# Reading a Binder's Grip on a DUF3168 Protein

The target is a DUF3168 domain-containing protein from Pseudomonadota, belonging to a family named for its unknown function. The binder is a three-helix minibinder of 69 residues. Structures and changes in binding alike come from computation here; nothing has been measured in the lab.

Target sequence: MTKVSVFPAIKNLLKENVTLYGFVPPDARPPYVVYEERGQTWGFPDVTRGTVSFGLKILSTYKGAQEINQMIALLKGKLEGCEVTLEPRLKGLFRFIHQDTEFKNDAITREAVLEFQLMVRK

Starting design: DDDDDDEDDDVRFYAWVLLHTILDYRRRGDPELLRRAYREVRRFRNRHSRRAYRRLLRRFRRLLRRYVN

Modelled complex:
């Protein structure tokens, strides 16, 4: 199975809530979310099944943790357990896996990475 | 396009999803992953026939034996 594109489905689910980038433009201003693909594994148990691992990285410069925490809750709420159709014969189930949060070197920027999987069937 | 064929694919798929949840639990030790497994099973039971539910559990046990022990 060739790799599938997950970004359009995520963009559609999030379009009214956050600014989502696949590639961050040089003039991007927080808050925003970046899609980061980790990889895709296919062929288990057969070629009709796959797993897409990806991250959603949140950047916030709001003074305090309220903005980034609200965005974390929003992304988890929108994606966890959500079933989508990627193409006419390709469906998936989003699953939240792991969260990590840290400050950037400038002590102003808060960053969180949410790790997800999309479990895909044909 | 028989309803039984579609339900069979659901059984295979969600048994596979459950396997991944348990493998993740073993790797990370996070008790929330066991709670997720319970929710996944309950969601399936509520949306499918009793026959499909029994098939899900049987297939899931087989997957556990093959890939977990």
């Amino acid at each position: 199975m060739t790799k599938v594109s997950v970004f359009p489905a995520i963009k559609n689910l999030l379009k009214e809530n956050v600014t989502l980038y696949g590639f961050v433009p040089p003039d991007a201003r927080p808050p925003y979310v970046v899609y980061e693909e980790r990889g895709q594994t296919w062929g288990f148990p057969d070629v009709t099944r796959g797993t897409v691992s990806f991250g959603l990285k949140i950047l916030s410069t709001y003074k305090g943790a309220q903005e980034i925490n609200q965005m974390i809750a929003l992304l988890k709420g929108k994606l966890e357990g959500c079933e989508v159709t990627l193409e006419p014969r390709l469906k998936g189930l989003f699953r939240f896996i792991h969260q990590d949060t840290e400050f950037k070197n400038d002590a102003i920027t808060r960053e969180a990475v949410l790790e997800f999987q999309l479990m895909v069937r044909k | 396009d028989d309803d039984d064929d579609d339900e069979d694919d659901d059984v295979r798929f969600y048994a596979w999803v459950l396997l991944h949840t348990i493998l993740d639990y073993r790797r990370r030790g996070d008790p929330e992953l066991l709670r997720r497994a319970y929710r996944e099973v309950r969601r399936f039971r509520n949306r499918h026939s009793r026959r499909a539910y029994r098939r899900l559990l049987r297939r899931f046990r087989r997957l556990l034996r093959r890939y977990v022990n």

The site is mostly strand surface. Greasy residues, target L93, I97 and M119, sit among the basic R49, R95 and R121, with the acidic E80 and E83 nearby and F44 and P45 on a loop. Binder helix 1 supplies most of the starting contacts, and helix 2 adds charged ones. Which of these matter? Let us change some and see. The starting design is the first current lead.

## Helix 1 across the strands

Problem, trial 1: Binder Y14 hydrogen-bonds to target E83, and binder E40, on helix 2, forms a salt bridge with target R95. If Y14D + E40S were the only difference from the current lead, would predicted binding remain the same?

Solution: No, it would decrease, and by a large margin. The model no longer settles on a trustworthy pose. Probably D14 sets an acid against acidic E83 while S40 gives up the charge facing R95, though the pair cannot be separated. The current lead stays.

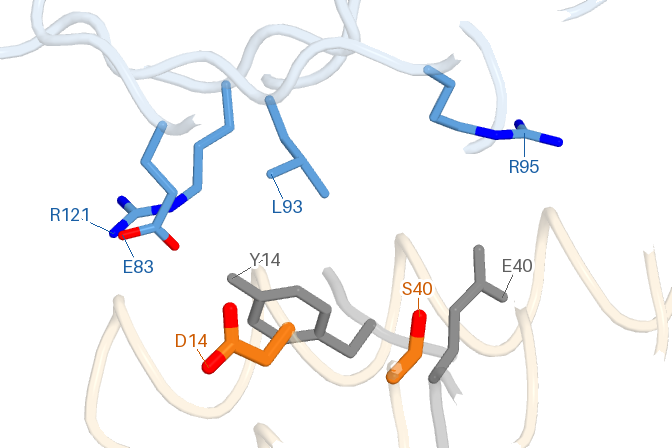
Y14D and E40S near target E83, L93, R95 and R121, with the old side chains gray, the new ones orange and the target's residues blue. In every panel, a dashed line is a polar contact in that particular model; the text counts only contacts that most of the models share.

Problem, trial 2: Binder V17 packs against target L93 and M119, while R47 on helix 2 only grazes E83. With V17S + R47Q, is modelled binding to the target tightened or loosened?

Solution: Loosened, by the look of it, and heavily. No reliable placement comes back. A likely reason is that serine is smaller and more polar than valine, a poor match for greasy L93 and M119. The current lead is unchanged.

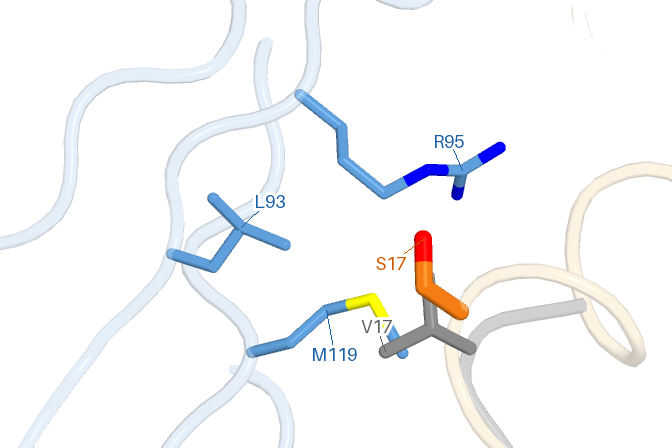
V17S near target L93, R95 and M119.

Problem, trial 3: Binder H20 packs on target M119, and T21 hydrogen-bonds to R95. R36 on helix 2 bridges to E80 and hydrogen-bonds to the backbone of F96. I was wondering whether you might tell me if the H20D + T21Y + R36A change makes this a weaker binder, by prediction.

Solution: Yes, a weaker binder is predicted. The pose is too uncertain to read contacts from. R36A removes the charge that paired with E80, which may well contribute, but three edits moved together and none can be singled out. The current lead holds.

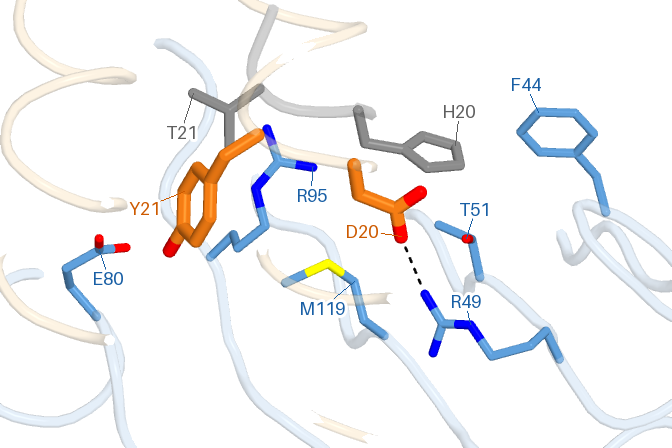
H20D and T21Y near target F44, R49, T51, E80, R95 and M119.

Problem, trial 4: Binder F13 packs on target R49, L93, M119 and R121, and W16 covers F44, P45, R49, G50 and M119. Is the F13E + W16K variant predicted to bind the target more strongly?

Solution: No, it appears to bind more weakly. Again the model offers no dependable pose. Two large aromatic side chains give way to charged ones, which probably suit the greasy part of this surface badly. The current lead remains.

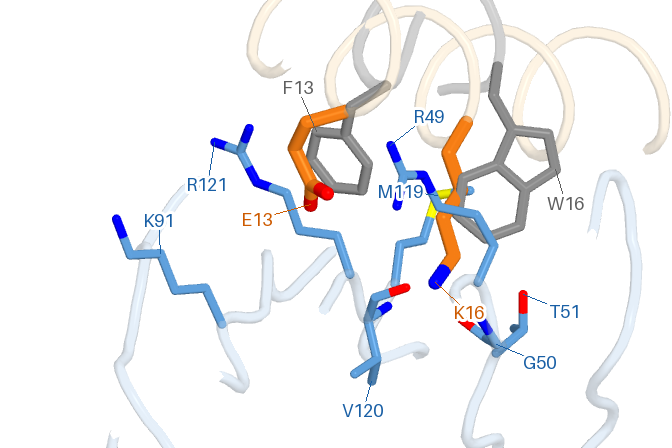
F13E and W16K, laid onto the earlier design's pose, near target R49, G50, T51, K91, M119, V120 and R121.

## The polar edge by R95 and E80

Problem, trial 5: Binder D9 forms salt bridges with target R49 and R121, and H20 packs on M119. Would D9A + H20N tighten or loosen the predicted grip on the target?

Solution: Tighten it. A9 merely brushes R121, while N20 still packs on M119. Elsewhere, Y14 now reaches L93, L23 reaches F44 and R43 bridges to E80, but D24 loses its bridge to R95 and R28 its contacts with I97. With gains and losses mixed, the contacts don't explain the result. This design becomes the current lead.

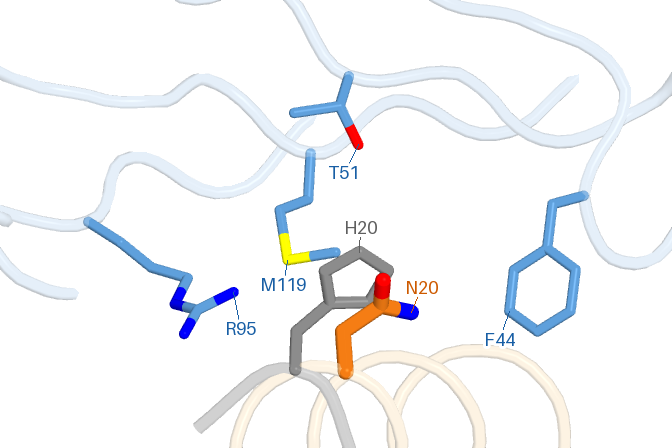
H20N near target F44, T51, R95 and M119.

Problem, trial 6: In this new lead, binder L23 packs on target F44 and E40 bridges to R95. Could L23M + E40Q give the binder a tighter predicted hold on the target?

Solution: No, a much looser hold is predicted, without a pose worth trusting. Glutamine is close to glutamate in size but carries no charge, so a weaker attraction to R95 is one plausible cause. L23M may share the blame. The current lead stays in place.

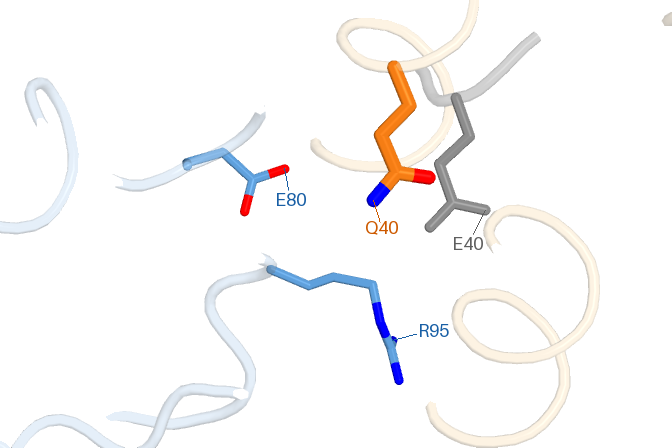
E40Q near target E80 and R95.

Problem, trial 7: Binder T21 hydrogen-bonds to target R95. If T21Y were the only difference from the current lead, would predicted binding remain the same?

Solution: No, it would increase. Y21 packs on R95 and hydrogen-bonds to the backbone of F96; D24 regains its bridge to R95, and R39 gains one to E80. Some helix 1 contacts with F44 and L93 are lost. Tyrosine's larger aromatic side chain, which can still hydrogen-bond, probably covers more of the target than threonine did. T21Y also appeared in trial 3's weaker trio, so its companions there are the likelier culprits. This is the new current lead.

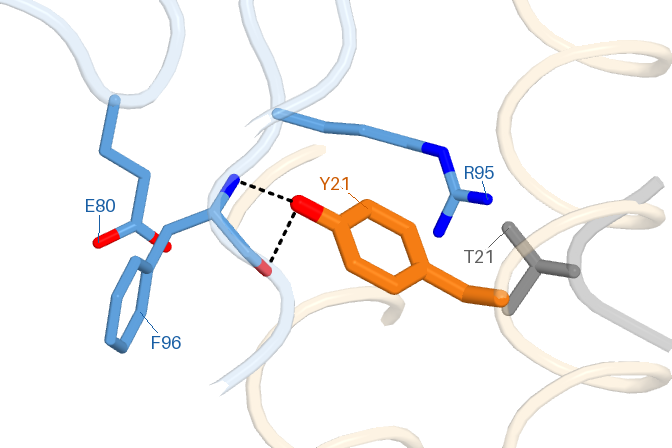
T21Y near target E80, R95 and F96.

Problem, trial 8: Binder D4 has no steady target contact, and E40 now sits close to target E80, acid near acid. With D4N + E40H, is modelled binding to the target tightened or loosened?

Solution: Loosened, by the look of it. H40 does pack on G81 and L93, but W16 loses G50 and R39 loses its bridge to E80. That lost charge pairing may outweigh the new packing. Removing an apparent clash of charges is no guarantee of gain. The current lead stands.

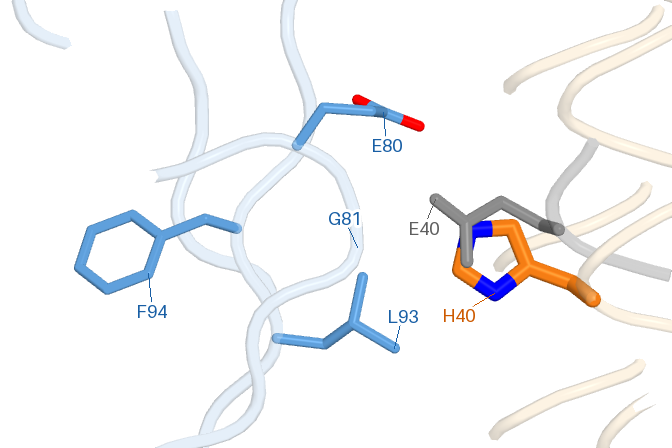
E40H near target E80, G81, L93 and F94.

## The M119 patch and the E83 corner

Problem, trial 9: Binder V17 and N20 both pack on target M119. I was wondering whether you might tell me if the V17A + N20S change makes this a weaker binder of the target, by prediction.

Solution: Yes, a far weaker binder is predicted, with its placement left unresolved. Both replacements are smaller, so less cover over M119 is the natural suspicion, though the two edits can't be told apart. The current lead is kept.

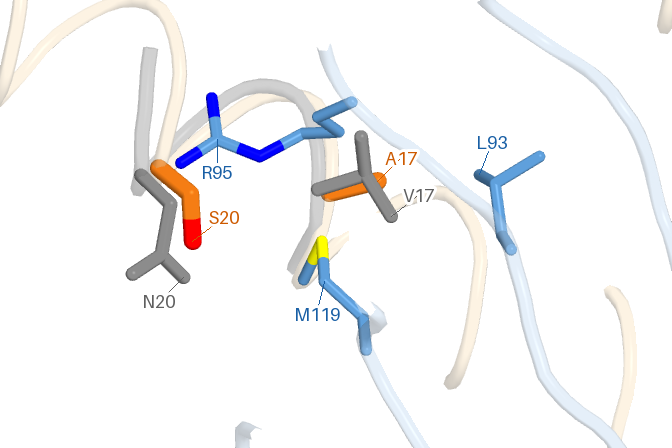
V17A and N20S near target L93, R95 and M119.

Problem, trial 10: On helix 2, binder L33 packs on target I97. R47 bridges to E83, packs on it and hydrogen-bonds to the backbone of G81. Is the L33F + R47K variant predicted to bind the target more strongly?

Solution: Yes, it appears to bind far more strongly. F33 still packs on I97, and K47 keeps the bridge to E83 while giving up R47's other contacts. Phenylalanine's larger greasy surface may help against I97, but neither edit is tested alone. The pair enters the current lead.

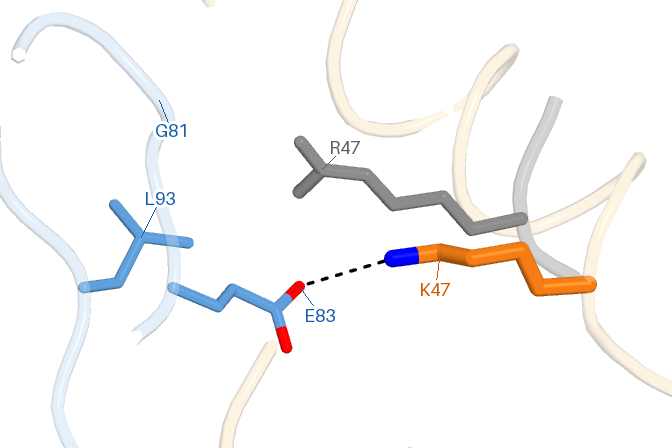
R47K near target G81, E83 and L93.

Problem, trial 11: Binder Y14 hydrogen-bonds to target E83 and packs on L93; N20 packs on M119. Would Y14V + N20D tighten or loosen the predicted grip on the target?

Solution: Loosen it, severely, with no pose to rely on. Valine cannot make a side-chain hydrogen bond to E83, and D20 brings a charge to greasy M119; either could be responsible. The current lead survives.

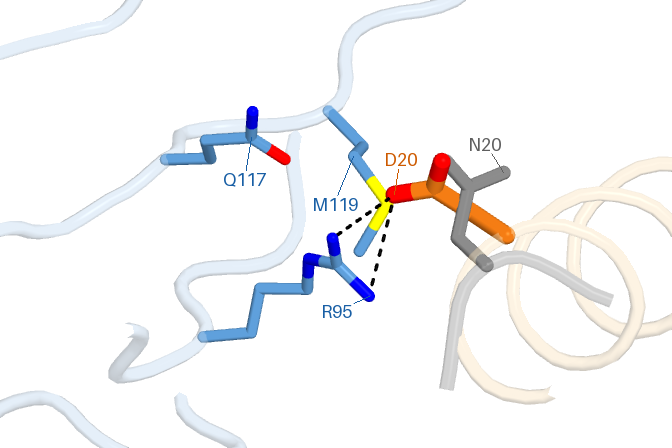
N20D near target R95, Q117 and M119.

Problem, trial 12: Binder D6 and N46 have no steady target contact, while R12 sits close to target R49, base near base. Could D6E + R12E + N46R give the binder a tighter predicted hold on the target?

Solution: Yes, a tighter hold is predicted. E6 forms a salt bridge with R121, E12 just grazes R49, and R46 still touches nothing steadily. More acid facing a basic stretch of target is the likely theme, though the shares of the three edits are unknown. All three join the current lead.

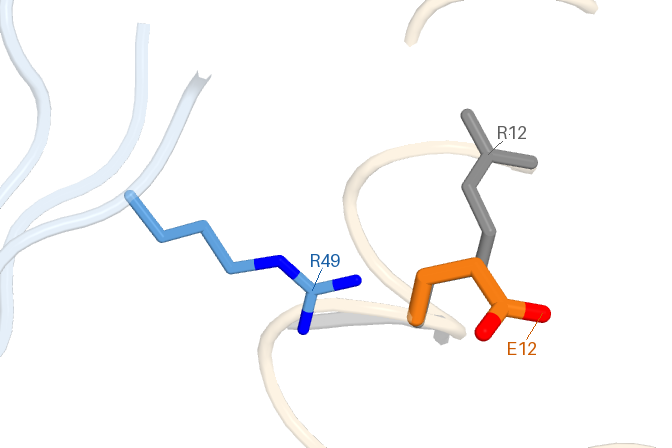
R12E near target R49.

## The surface under F13

Problem, trial 13: Binder F13 packs on target L93, M119, V120 and R121, and I22 has no steady contact. If F13Q + I22V were the only difference from the current lead, would predicted binding remain the same?

Solution: No, it would decrease greatly, and the pose becomes unreliable. Polar glutamine probably replaces phenylalanine poorly on this greasy ground, but I22V changed too. The current lead does not move.

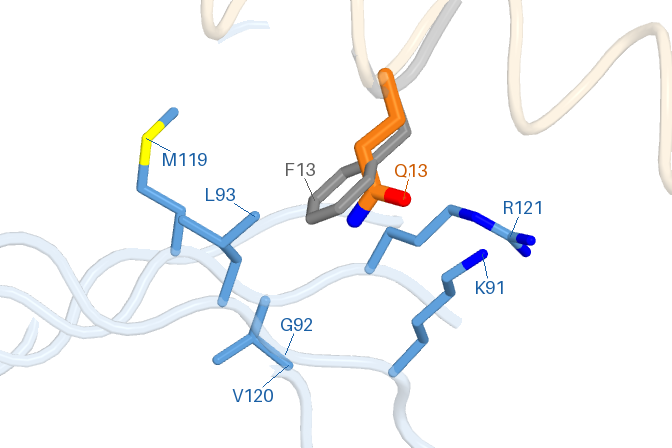
F13Q, laid onto the earlier design's pose, near target K91, G92, L93, M119, V120 and R121.

Problem, trial 14: Take F13Q by itself, with the same F13 contacts at stake. Is modelled binding to the target tightened or loosened?

Solution: Loosened, by the look of it, and again by a lot, with no firm pose. F13Q is therefore enough to cause a large predicted loss, consistent with a need for a greasy ring here. The current lead remains.

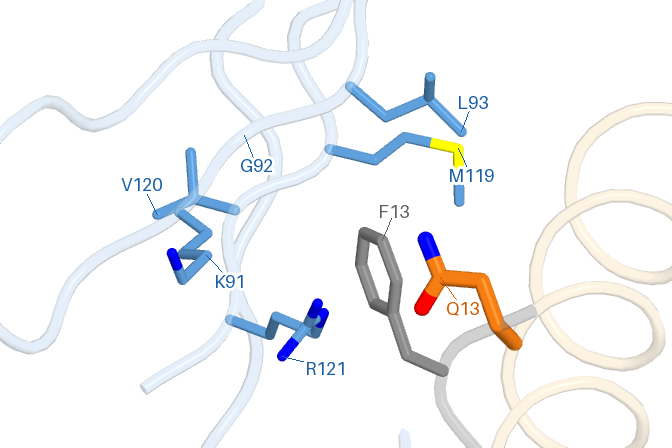
F13Q near target K91, G92, L93, M119, V120 and R121.

Problem, trial 15: Binder D2 and D5 touch nothing steadily; F13 packs as before. I was wondering whether you might tell me if the D2E + D5E + F13Q change makes this a weaker binder of the target, by prediction.

Solution: Yes, a far weaker binder is predicted. This time the pose can be read: Q13 hydrogen-bonds to the backbone of M119, E2 and E5 stay idle, and R36 loses its bridge to E80. One polar contact seemingly doesn't repay the lost packing. The current lead stays.

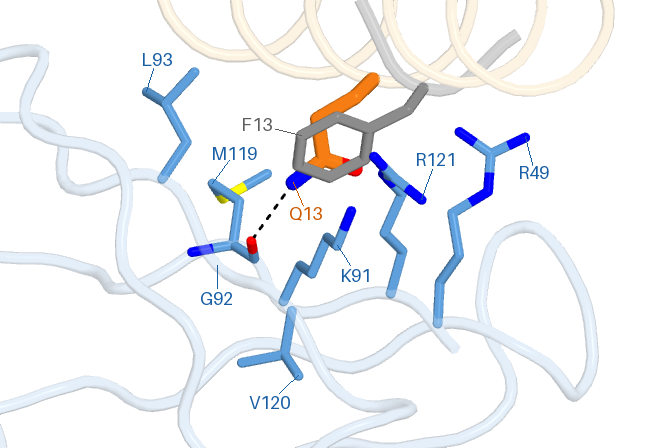
F13Q near target R49, K91, G92, L93, M119, V120 and R121.

Problem, trial 16: Now a greasy replacement for F13, one without a ring. Is the F13M variant predicted to bind the target more strongly?

Solution: No, it appears to bind far more weakly. Yet M13 packs on the same four residues, plus G92. E6 does lose its bridge to R121, and Y21 and R28 lose hydrogen bonds to E80 and H98. Contacts at position 13 alone don't explain the drop; the missing aromatic ring is a reasonable suspect. The current lead is kept.

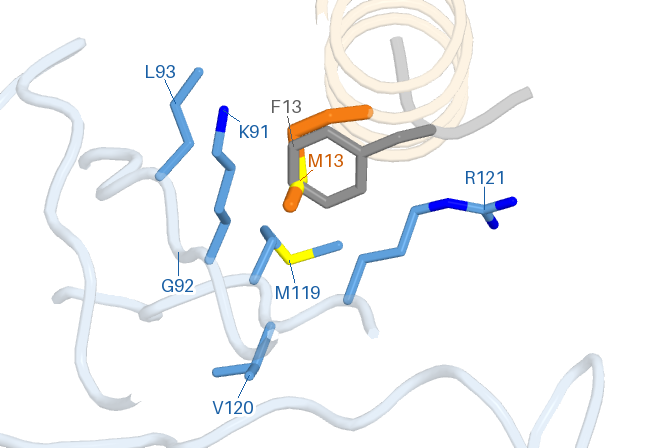
F13M near target K91, G92, L93, M119, V120 and R121.

The best design overall is therefore the one from trial 12, predicted to bind far more strongly than the start. It carries D6E, D9A, R12E, H20N, T21Y, L33F, N46R and R47K.

Final design: DDDDDEEDADVEFYAWVLLNYILDYRRRGDPEFLRRAYREVRRFRRKHSRRAYRRLLRRFRRLLRRYVN

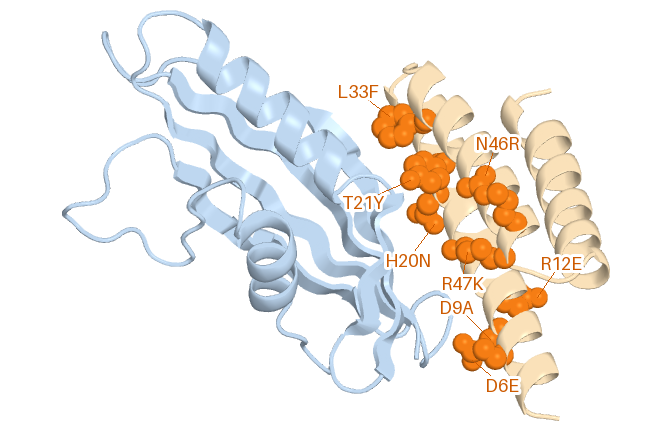
The whole final complex, target pale blue and binder pale orange, with the side chains that differ from the start as orange spheres.

## What this target wants from a binder

The predictions favor an aromatic, greasy center on helix 1. Position 13 is the clearest case: phenylalanine outdoes glutamine and methionine even when each is tried alone. W16 and V17 seem to want their greasy bulk as well, though they were changed only in company. Y14 looks best left as tyrosine, able to meet both E83 and L93, with the same caution.

Around that center, match charge and reach. Y21 is favored in its own right beside R95. Acids suit the basic side, where E6 meets R121, and bases suit the acidic side, where R36 and R39 meet E80 and K47 meets E83. Asparagine at 20 and phenylalanine at 33 belong to favored combinations, but their own shares are unproven. E40 is puzzling: every replacement came with a predicted loss, always alongside another edit, even though its final neighbor is acidic E83.

What to avoid? Polar or charged side chains where F13 packs, shrinking V17, and acids at 14 or 20. And don't judge by contacts alone: D9 gave up two salt bridges in a trial that improved, while M13 kept its packing in one that did not.